Mutating an antibody Fv against an archaeal DUF2203 protein

The surface covered by the antibody was largely helical, with acidic side chains set among nonpolar ones and a few strand and loop residues completing the site. It belonged to the DUF2203 domain-containing protein of a Candidatus Diapherotrites archaeon. All structures were generated by a model, and the effects on binding were predicted from those interfaces rather than measured.

Target sequence, possibly one domain of the protein: MTRRYFTLAEAQRALPKVKLHLEKLMALQDEVIALSGVKVHAEQMDLTAHVLAININKRFHELSFKYYAELEAVTKLGVHIKDVSQGIVDFYSKLGEKDIMLCWQFDEPAILHYHTEEDGFEGRKPIQELNQKLAEEIRSLL

Starting Fv: VH: QVQLVQSGAEVKKPGASVKVSCKASGYSFHKRIMHWVRQAPGQRPEWMGWIGAIIPFAKYSQKFQDRVNLTRDTSASTVFMELINLRFEDTAIYYCIRSYLGFPWGQGTLVTVSS VL: EIVLTQSPLSLPVTLGQPASISCRSSQDVDKSNGYSELNWFQQRPGQSPRRLIYKISNRDSGVPDRFSGSGSGTDFTLRISRVEAEDIGVYYCMQSPNMILTFGQGTRLEIK

Co-folded model of the target and the binder:
Amino acid sequence: MTRRYFTLAEAQRALPKVKLHLEKLMALQDEVIALSGVKVHAEQMDLTAHVLAININKRFHELSFKYYAELEAVTKLGVHIKDVSQGIVDFYSKLGEKDIMLCWQFDEPAILHYHTEEDGFEGRKPIQELNQKLAEEIRSLL
Amino acid sequence: QVQLVQSGAEVKKPGASVKVSCKASGYSFHKRIMHWVRQAPGQRPEWMGWIGAIIPFAKYSQKFQDRVNLTRDTSASTVFMELINLRFEDTAIYYCIRSYLGFPWGQGTLVTVSS
Amino acid sequence: EIVLTQSPLSLPVTLGQPASISCRSSQDVDKSNGYSELNWFQQRPGQSPRRLIYKISNRDSGVPDRFSGSGSGTDFTLRISRVEAEDIGVYYCMQSPNMILTFGQGTRLEIK
Repeated sequence: MTRRYFTLAEAQRALPKVKLHLEKLMALQDEVIALSGVKVHAEQMDLTAHVLAININKRFHELSFKYYAELEAVTKLGVHIKDVSQGIVDFYSKLGEKDIMLCWQFDEPAILHYHTEEDGFEGRKPIQELNQKLAEEIRSLL
Repeated sequence: QVQLVQSGAEVKKPGASVKVSCKASGYSFHKRIMHWVRQAPGQRPEWMGWIGAIIPFAKYSQKFQDRVNLTRDTSASTVFMELINLRFEDTAIYYCIRSYLGFPWGQGTLVTVSS
Repeated sequence: EIVLTQSPLSLPVTLGQPASISCRSSQDVDKSNGYSELNWFQQRPGQSPRRLIYKISNRDSGVPDRFSGSGSGTDFTLRISRVEAEDIGVYYCMQSPNMILTFGQGTRLEIK
């Protein structure tokens, strides 16, 4: 997949679908991790213990498959998942010729922040500063 | 914004049971694992178990497995922790914790076991 | 089972001075089953714990930049560059290997 660039408006419109898939992805990750920690232990491994172990492993793989299905769905939207467990995604965008990331964390009501690739999530700034910088650049060309 | 609201404080006698509720708001309750921990006075939080959202079962700490039961009422967005055969050392603040964004904690439920 | 050992257990500090809190894991978190998620929590008096740092060094949203996390392998550190009065409380390191929540003993931060 080649990198897709979003305007702020395009990213805001895509957000409901991104939110739907990301919510599922986050829940599936938790449950896959939880299943990986479930062990069947007995001094004597009888048929019942073996069947239980098989069913746990089968469920682990079923949920892992669903996890990657949701990951594929988000990736096909052209969105970059930065952290599944924290629900952080980036939309590539431009400020002039420079790449920027429109940044969203799950449960935020809209895309309200951006950052450069170097600054990352912790260095993200309010989107209003982006609008101000764009307006300043336009004025400088007049 | 997600909030976890727990039921109020309880005073119980040794040998009784307690059932603490944890209601989630602002998100799809049925899609997240919920943890329970307790914190005795001056001590670290102690993990008691989790209840699955997609997985149809719960996992318990070995220390508590014989006395704790976690249940979920999806229609009410609520998880319950029941601890039976209470002892004096079960006096603690009991917290639910969502496996989600920063591991948000409920406000806590003080359970006091006294004669 | 993973055991998290914190030091010091009590840390008196002068306002404006730095503070450092250590956490040692009984297992190498970089090699744990994809769970090198060493977290730091703050519990202010009378409140529920709140996460400050996740994945060793990442600050949660709204956490002041005077808080930083570092470390690797089995040794991790929470640092407060300049302690403020609101920083009083107990600090816990935490890991969640296979969705089992494991806490350190806690470090009680107090003003001298």

Residues are numbered sequentially along each chain, not by an antibody convention. Antibody residues are marked heavy or light, and all others belong to the target. Each step was made on, and compared with, the best design so far, called the current lead.

1. Heavy Ile54 to Tyr altered a CDR-H2 residue that lay against Ala27, Leu28, Glu31 and Leu63 and made a backbone hydrogen bond to Glu31. The mutation was predicted to be beneficial and was carried forward. Tyrosine gave up Ala27, kept the other contacts and added a backbone hydrogen bond to Arg59. Its broad ring may have fitted this partly nonpolar patch better.

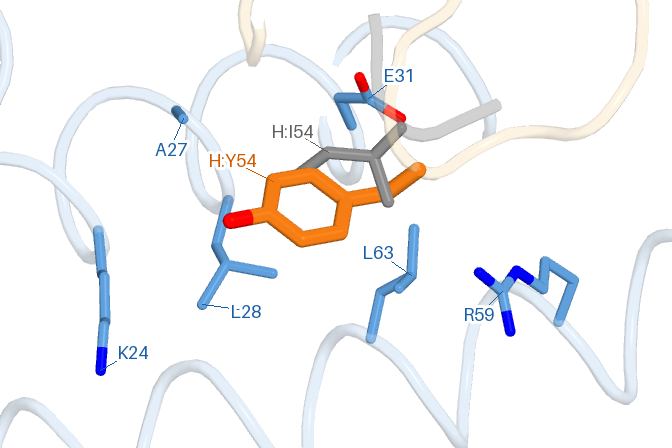
Heavy Ile54 to Tyr, with the old side chain in gray, the new one in orange and target residues, including Leu28, Glu31, Arg59 and Leu63, in blue. The close-ups each come from a single predicted structure, whose polar contacts are dashed; the text follows the consensus of the predictions, so the two can differ.

2. Heavy Tyr54 to Leu replaced the ring now resting on Leu28, Glu31 and Leu63. The calculation disfavored it, and tyrosine stayed. Leucine preserved the backbone bonds and touched Ala27, while heavy Tyr27 met Phe106, but the Leu63 contact was lost. Since leucine also bonded to Arg59 and isoleucine also reached Leu63, tyrosine's advantage may have lain in doing both.

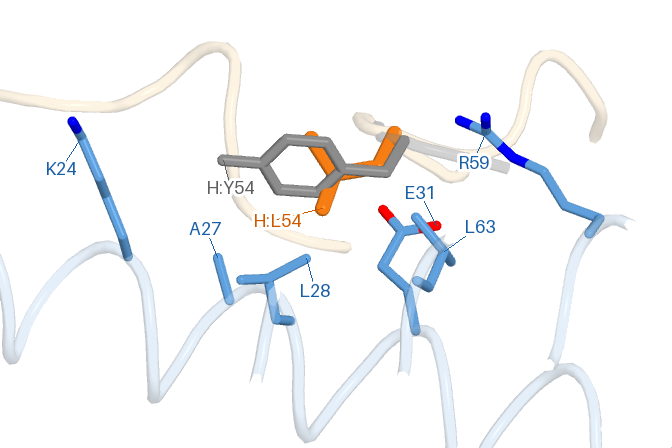
Heavy Tyr54 to Leu, shown with target Ala27, Leu28, Glu31, Arg59 and Leu63.

3. Heavy Arg32 to Lys changed a CDR-H1 residue that, in the current lead, lay across Met26 and Ala27 and formed a salt bridge with Asp30. The mutation was expected to reduce affinity and was dropped. Lysine only grazed Glu23 and Ala27, and the bridge was gone. Positive charge alone apparently could not replace arginine's reach and flat guanidinium group.

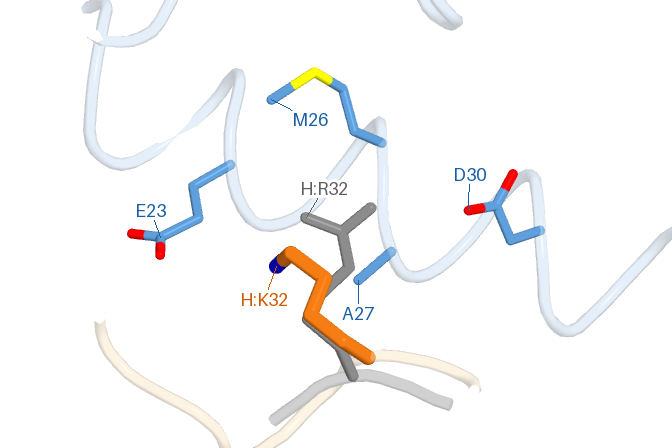
Heavy Arg32 to Lys, shown with target Glu23, Met26, Ala27 and Asp30.

4. Heavy Ser28 to Phe enlarged a CDR-H1 residue that had only brushed Glu23. It was computed to be unfavorable, so serine remained. The ring settled against Glu23, but heavy Tyr100 lost its contact with Phe106 and its hydrogen bond to Asp107, meeting Asp30 instead. Bulk at this edge may have disturbed the neighboring loop.

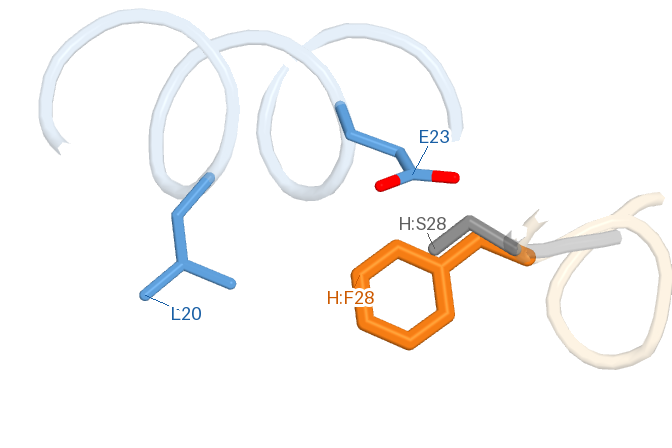
Heavy Ser28 to Phe, shown with target Leu20 and Glu23.

5. Heavy Ser28 to Lys placed a positive charge at the same marginal contact with Glu23. This step was predicted to be neutral, and the current lead was unchanged. Lysine found no stable partner, although heavy Phe57 gained a contact with Val38. The flexible side chain probably stayed in solvent, adding little despite the nearby acid.

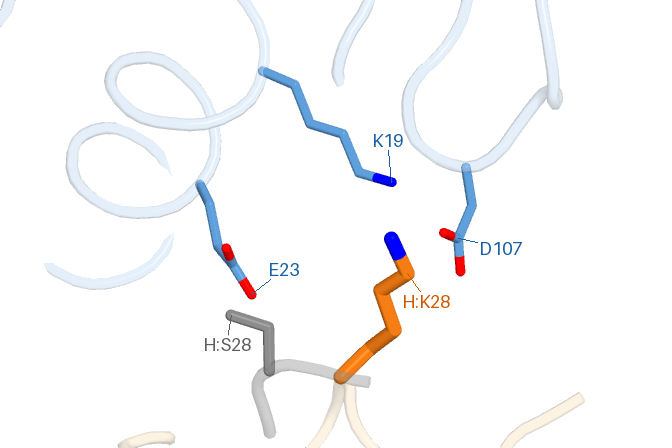
Heavy Ser28 to Lys, shown with target Lys19, Glu23 and Asp107.

6. Heavy Leu101 to Ile and light Met99 to Asn were made together. The CDR-H3 leucine had contacted Gln86 and Gln105, and the CDR-L3 methionine had covered Asp30, Ile33 and Ala34. By the model, the variant was far less likely to bind, and it was discarded. Isoleucine met Met26, Gln86 and Phe106, whereas asparagine offered only a hydrogen bond to the Asp30 backbone. Heavy Tyr100 lost Phe106 and Asp107, and light Asn98 lost its bond to Ser36. Removing nonpolar cover from the helix was a plausible cause, but neither mutation was tested alone.

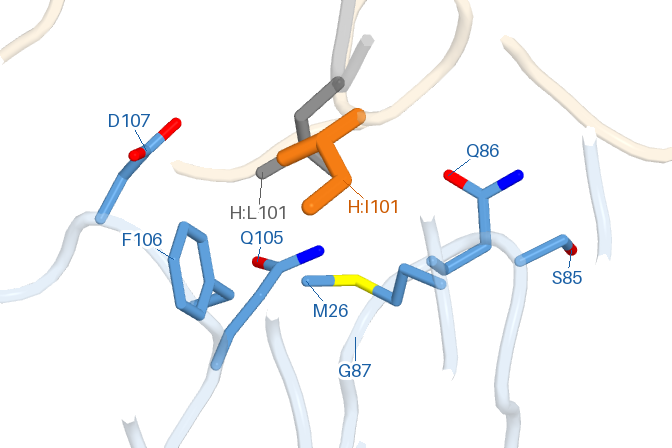
Heavy Leu101 to Ile, shown with target Met26, Gln86, Gln105 and Phe106.

7. Light Tyr35 to Asn removed a CDR-L1 ring that only skimmed Ile33 in the current lead. Affinity was expected to stay about the same, and the mutation was not kept. Asparagine touched Ile33 just as faintly, suggesting that the ring had contributed little.

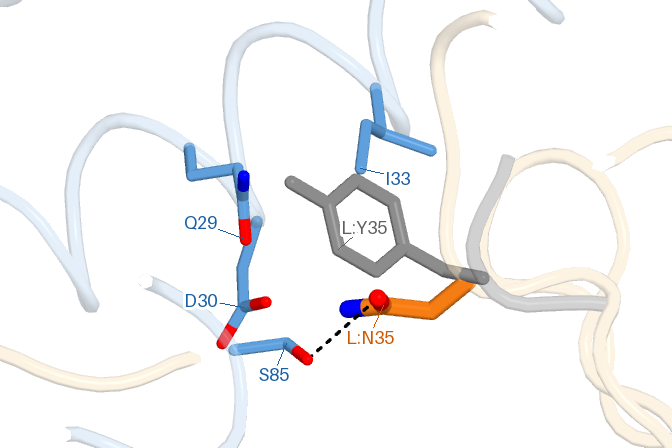
Light Tyr35 to Asn, shown with target Gln29, Asp30, Ile33 and Ser85.

8. Heavy Tyr100 to Arg and heavy Leu101 to Ile changed adjacent CDR-H3 residues. Tyrosine had leaned on Phe106 and hydrogen-bonded to Asp107, while leucine had touched Gln86 and Gln105. The pair was predicted to be deleterious and was set aside. Arginine lay along Met26, Gln29, Asp30 and Ser85, with hydrogen bonds to Gln29 and the Met26 backbone and a salt bridge to Asp30. Isoleucine contacted Met26, Gln86 and Phe106, and heavy Arg98 gained a salt bridge to Asp107. These added contacts did not explain the result, which might have reflected the cost of burying arginine or the branching of isoleucine.

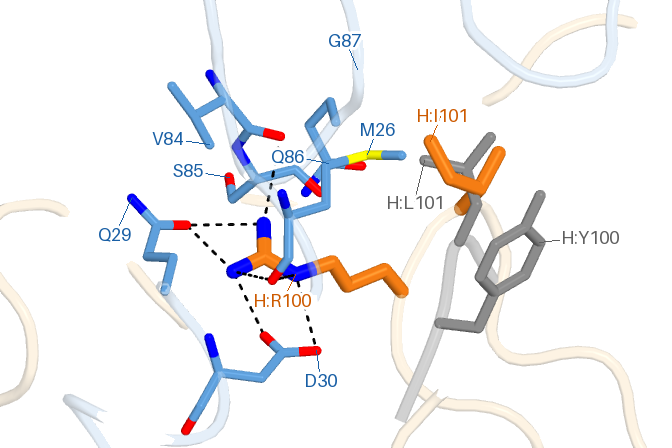
Heavy Tyr100 to Arg and heavy Leu101 to Ile, shown with target Met26, Gln29, Asp30, Ser85 and Gln86.

9. Heavy Ile55 to Arg replaced a CDR-H2 residue that sat against Glu31 and Leu35 and made a backbone hydrogen bond to Glu31. The calculation strongly disfavored the mutation, and isoleucine was retained. The variant could not be placed reliably on the target, so its contacts were unknown. A long, charged side chain probably could not reproduce the compact packing beside Leu35.

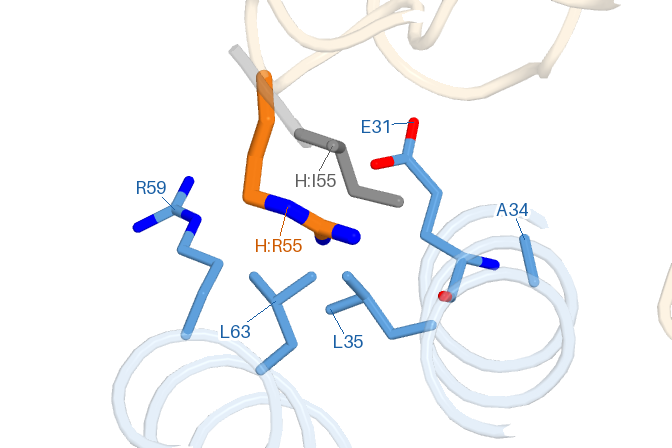
Heavy Ile55 to Arg, with the variant overlaid on the earlier design's pose beside target Glu31, Ala34, Leu35 and Arg59.

10. Heavy Tyr100 to Gly removed the side chain that touched Phe106 and bonded to Asp107. The mutation was computed to be favorable, and this variant became the current lead. Glycine made only a glancing contact with Asp30, so direct interactions did not account for the gain. Less crowding or greater backbone freedom may have let CDR-H3 sit more comfortably.

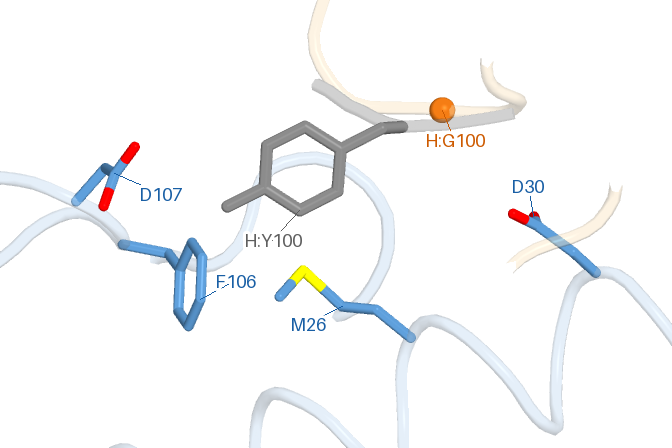
Heavy Tyr100 to Gly, shown with target Met26, Asp30, Phe106 and Asp107.

11. Heavy Phe29 to Asp was combined with light Met99 to Leu. The CDR-H1 phenylalanine had no persistent target contact, while the methionine spanned Asp30, Ile33 and Ala34. Together they were expected to reduce affinity, and neither was adopted. Aspartate found no partner, and leucine missed Ile33. Hydrogen bonds from heavy Ser28 to Glu23 and light Asn98 to Ser36 disappeared, as did the contact of heavy Leu101 with Met26, although heavy Gln1 gained a backbone bond to Asp107 and heavy Tyr27 reached Phe106. Either leucine's shorter reach or a charge disturbing the shape of CDR-H1 could have been responsible.

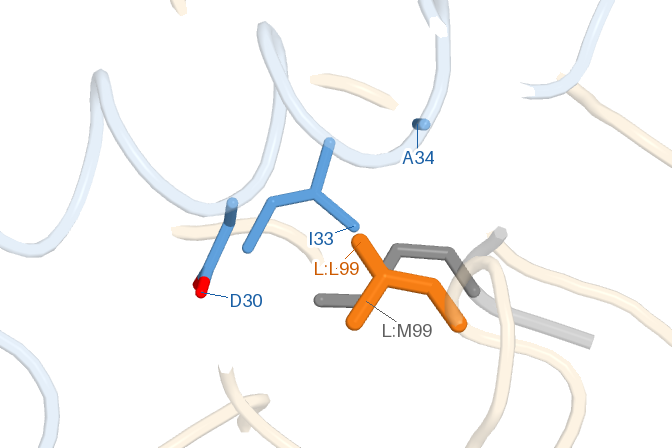
Light Met99 to Leu, shown with target Asp30, Ile33 and Ala34.

12. Heavy Gly100 to Asp restored a side chain where glycine had lightly touched Asp30. The model judged the variant less likely to bind, and glycine stayed. Aspartate scarcely reached Met26, and heavy Ser28 lost its bond to Glu23. Repulsion from Asp30 may have contributed, though a preference for glycine's small size and flexibility would also fit the earlier results here.

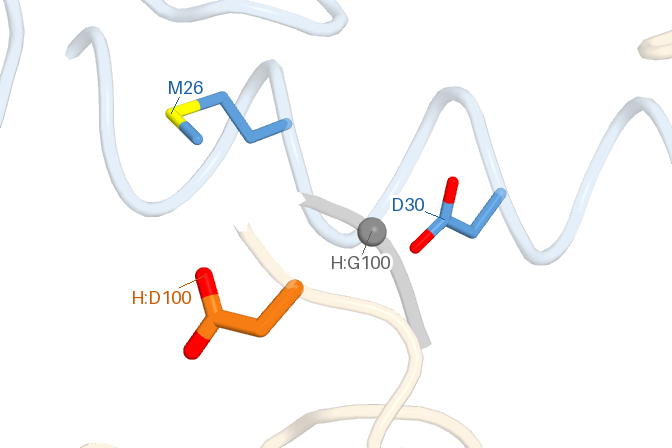
Heavy Gly100 to Asp, shown with target Met26 and Asp30.

13. Heavy Ser99 to Thr was paired with light Gly34 to Lys. The CDR-H3 serine had hydrogen-bonded to Asp30, and the CDR-L1 glycine had no regular contact with the target. The calculation favored the pair, and both entered the current lead. Threonine only brushed Asp30, and lysine made no lasting contact. Elsewhere, heavy Leu101 gained a main-chain hydrogen bond with the Ser85 backbone and a contact with Gln105, and heavy Trp50 reached Val38. Threonine may have reseated the loop, or lysine may have complemented the acidic surface from a distance, but their effects could not be separated.

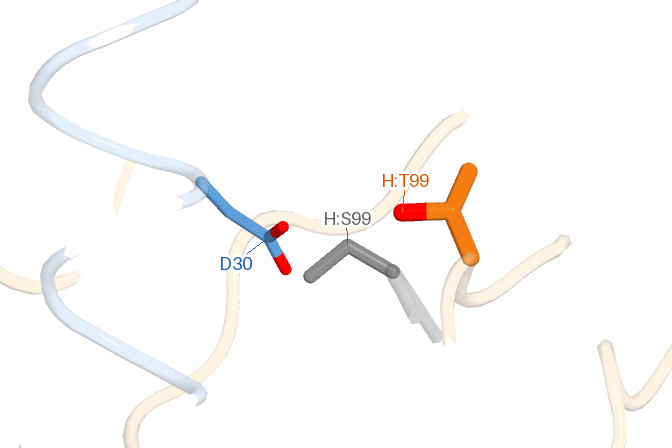
Heavy Ser99 to Thr, shown with target Asp30.

14. Light Asn98 to Gly removed a CDR-L3 side chain from a position that hydrogen-bonded to Ser36 and rested on Gly37. The predicted effect was neutral, and asparagine was kept. Glycine made only faint contacts with Ile33, Ala34 and Gly37. The bond to Ser36 was perhaps worth little because water could replace it.

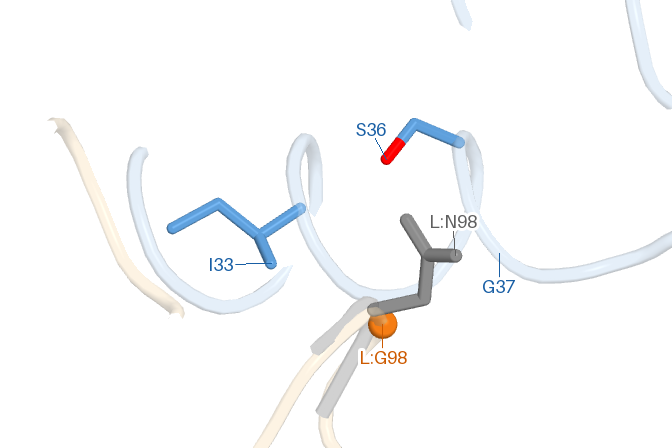
Light Asn98 to Gly, shown with target Ile33, Ser36 and Gly37.

The best design overall came from step 13 and carried heavy Ile54 to Tyr, heavy Ser99 to Thr, heavy Tyr100 to Gly and light Gly34 to Lys. By the model, it was far more likely to bind than the starting Fv, and its interface was predicted with confidence.

Final Fv: VH: QVQLVQSGAEVKKPGASVKVSCKASGYSFHKRIMHWVRQAPGQRPEWMGWIGAYIPFAKYSQKFQDRVNLTRDTSASTVFMELINLRFEDTAIYYCIRTGLGFPWGQGTLVTVSS VL: EIVLTQSPLSLPVTLGQPASISCRSSQDVDKSNKYSELNWFQQRPGQSPRRLIYKISNRDSGVPDRFSGSGSGTDFTLRISRVEAEDIGVYYCMQSPNMILTFGQGTRLEIK

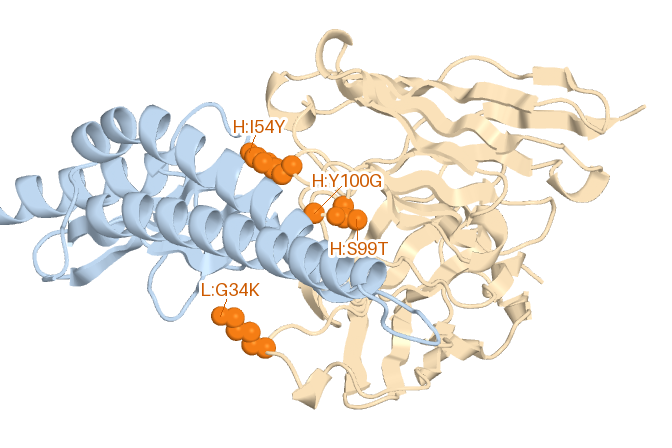
The whole final complex, with the target in pale blue, the antibody in pale orange and side chains that differ from the start as orange spheres.

Along the target helix from Met26 to Leu35, the predictions favored close packing supported by specific polar bonds. They preferred an aromatic tyrosine at heavy 54 against Leu28 and Leu63, a compact nonpolar residue at heavy 55 beside Leu35, and arginine at heavy 32 to reach Asp30. Backbone bonds from CDR-H2 to Glu31 accompanied this packing. Methionine at light 99 and leucine at heavy 101 also appeared worth keeping, although both were changed only in paired mutations. Heavy Ile33 and heavy Trp50 on the helix, light Arg51 and light Tyr54 at Gln86, and the salt bridge from light Lys55 to Asp83 were part of the modelled interface but went untested.

In CDR-H3, the predictions favored glycine at heavy 100, and threonine at heavy 99 when accompanied by lysine at light 34 in CDR-L1. Light 35 and light 98 tolerated smaller residues. The calculations argued against arginine at heavy 55, lysine at heavy 32, a bulky ring at heavy 28 and an acid at heavy 100. On this acidic surface, they favored side chains that fitted the local shape, and added positive charge or extra contacts did not reliably improve predicted binding.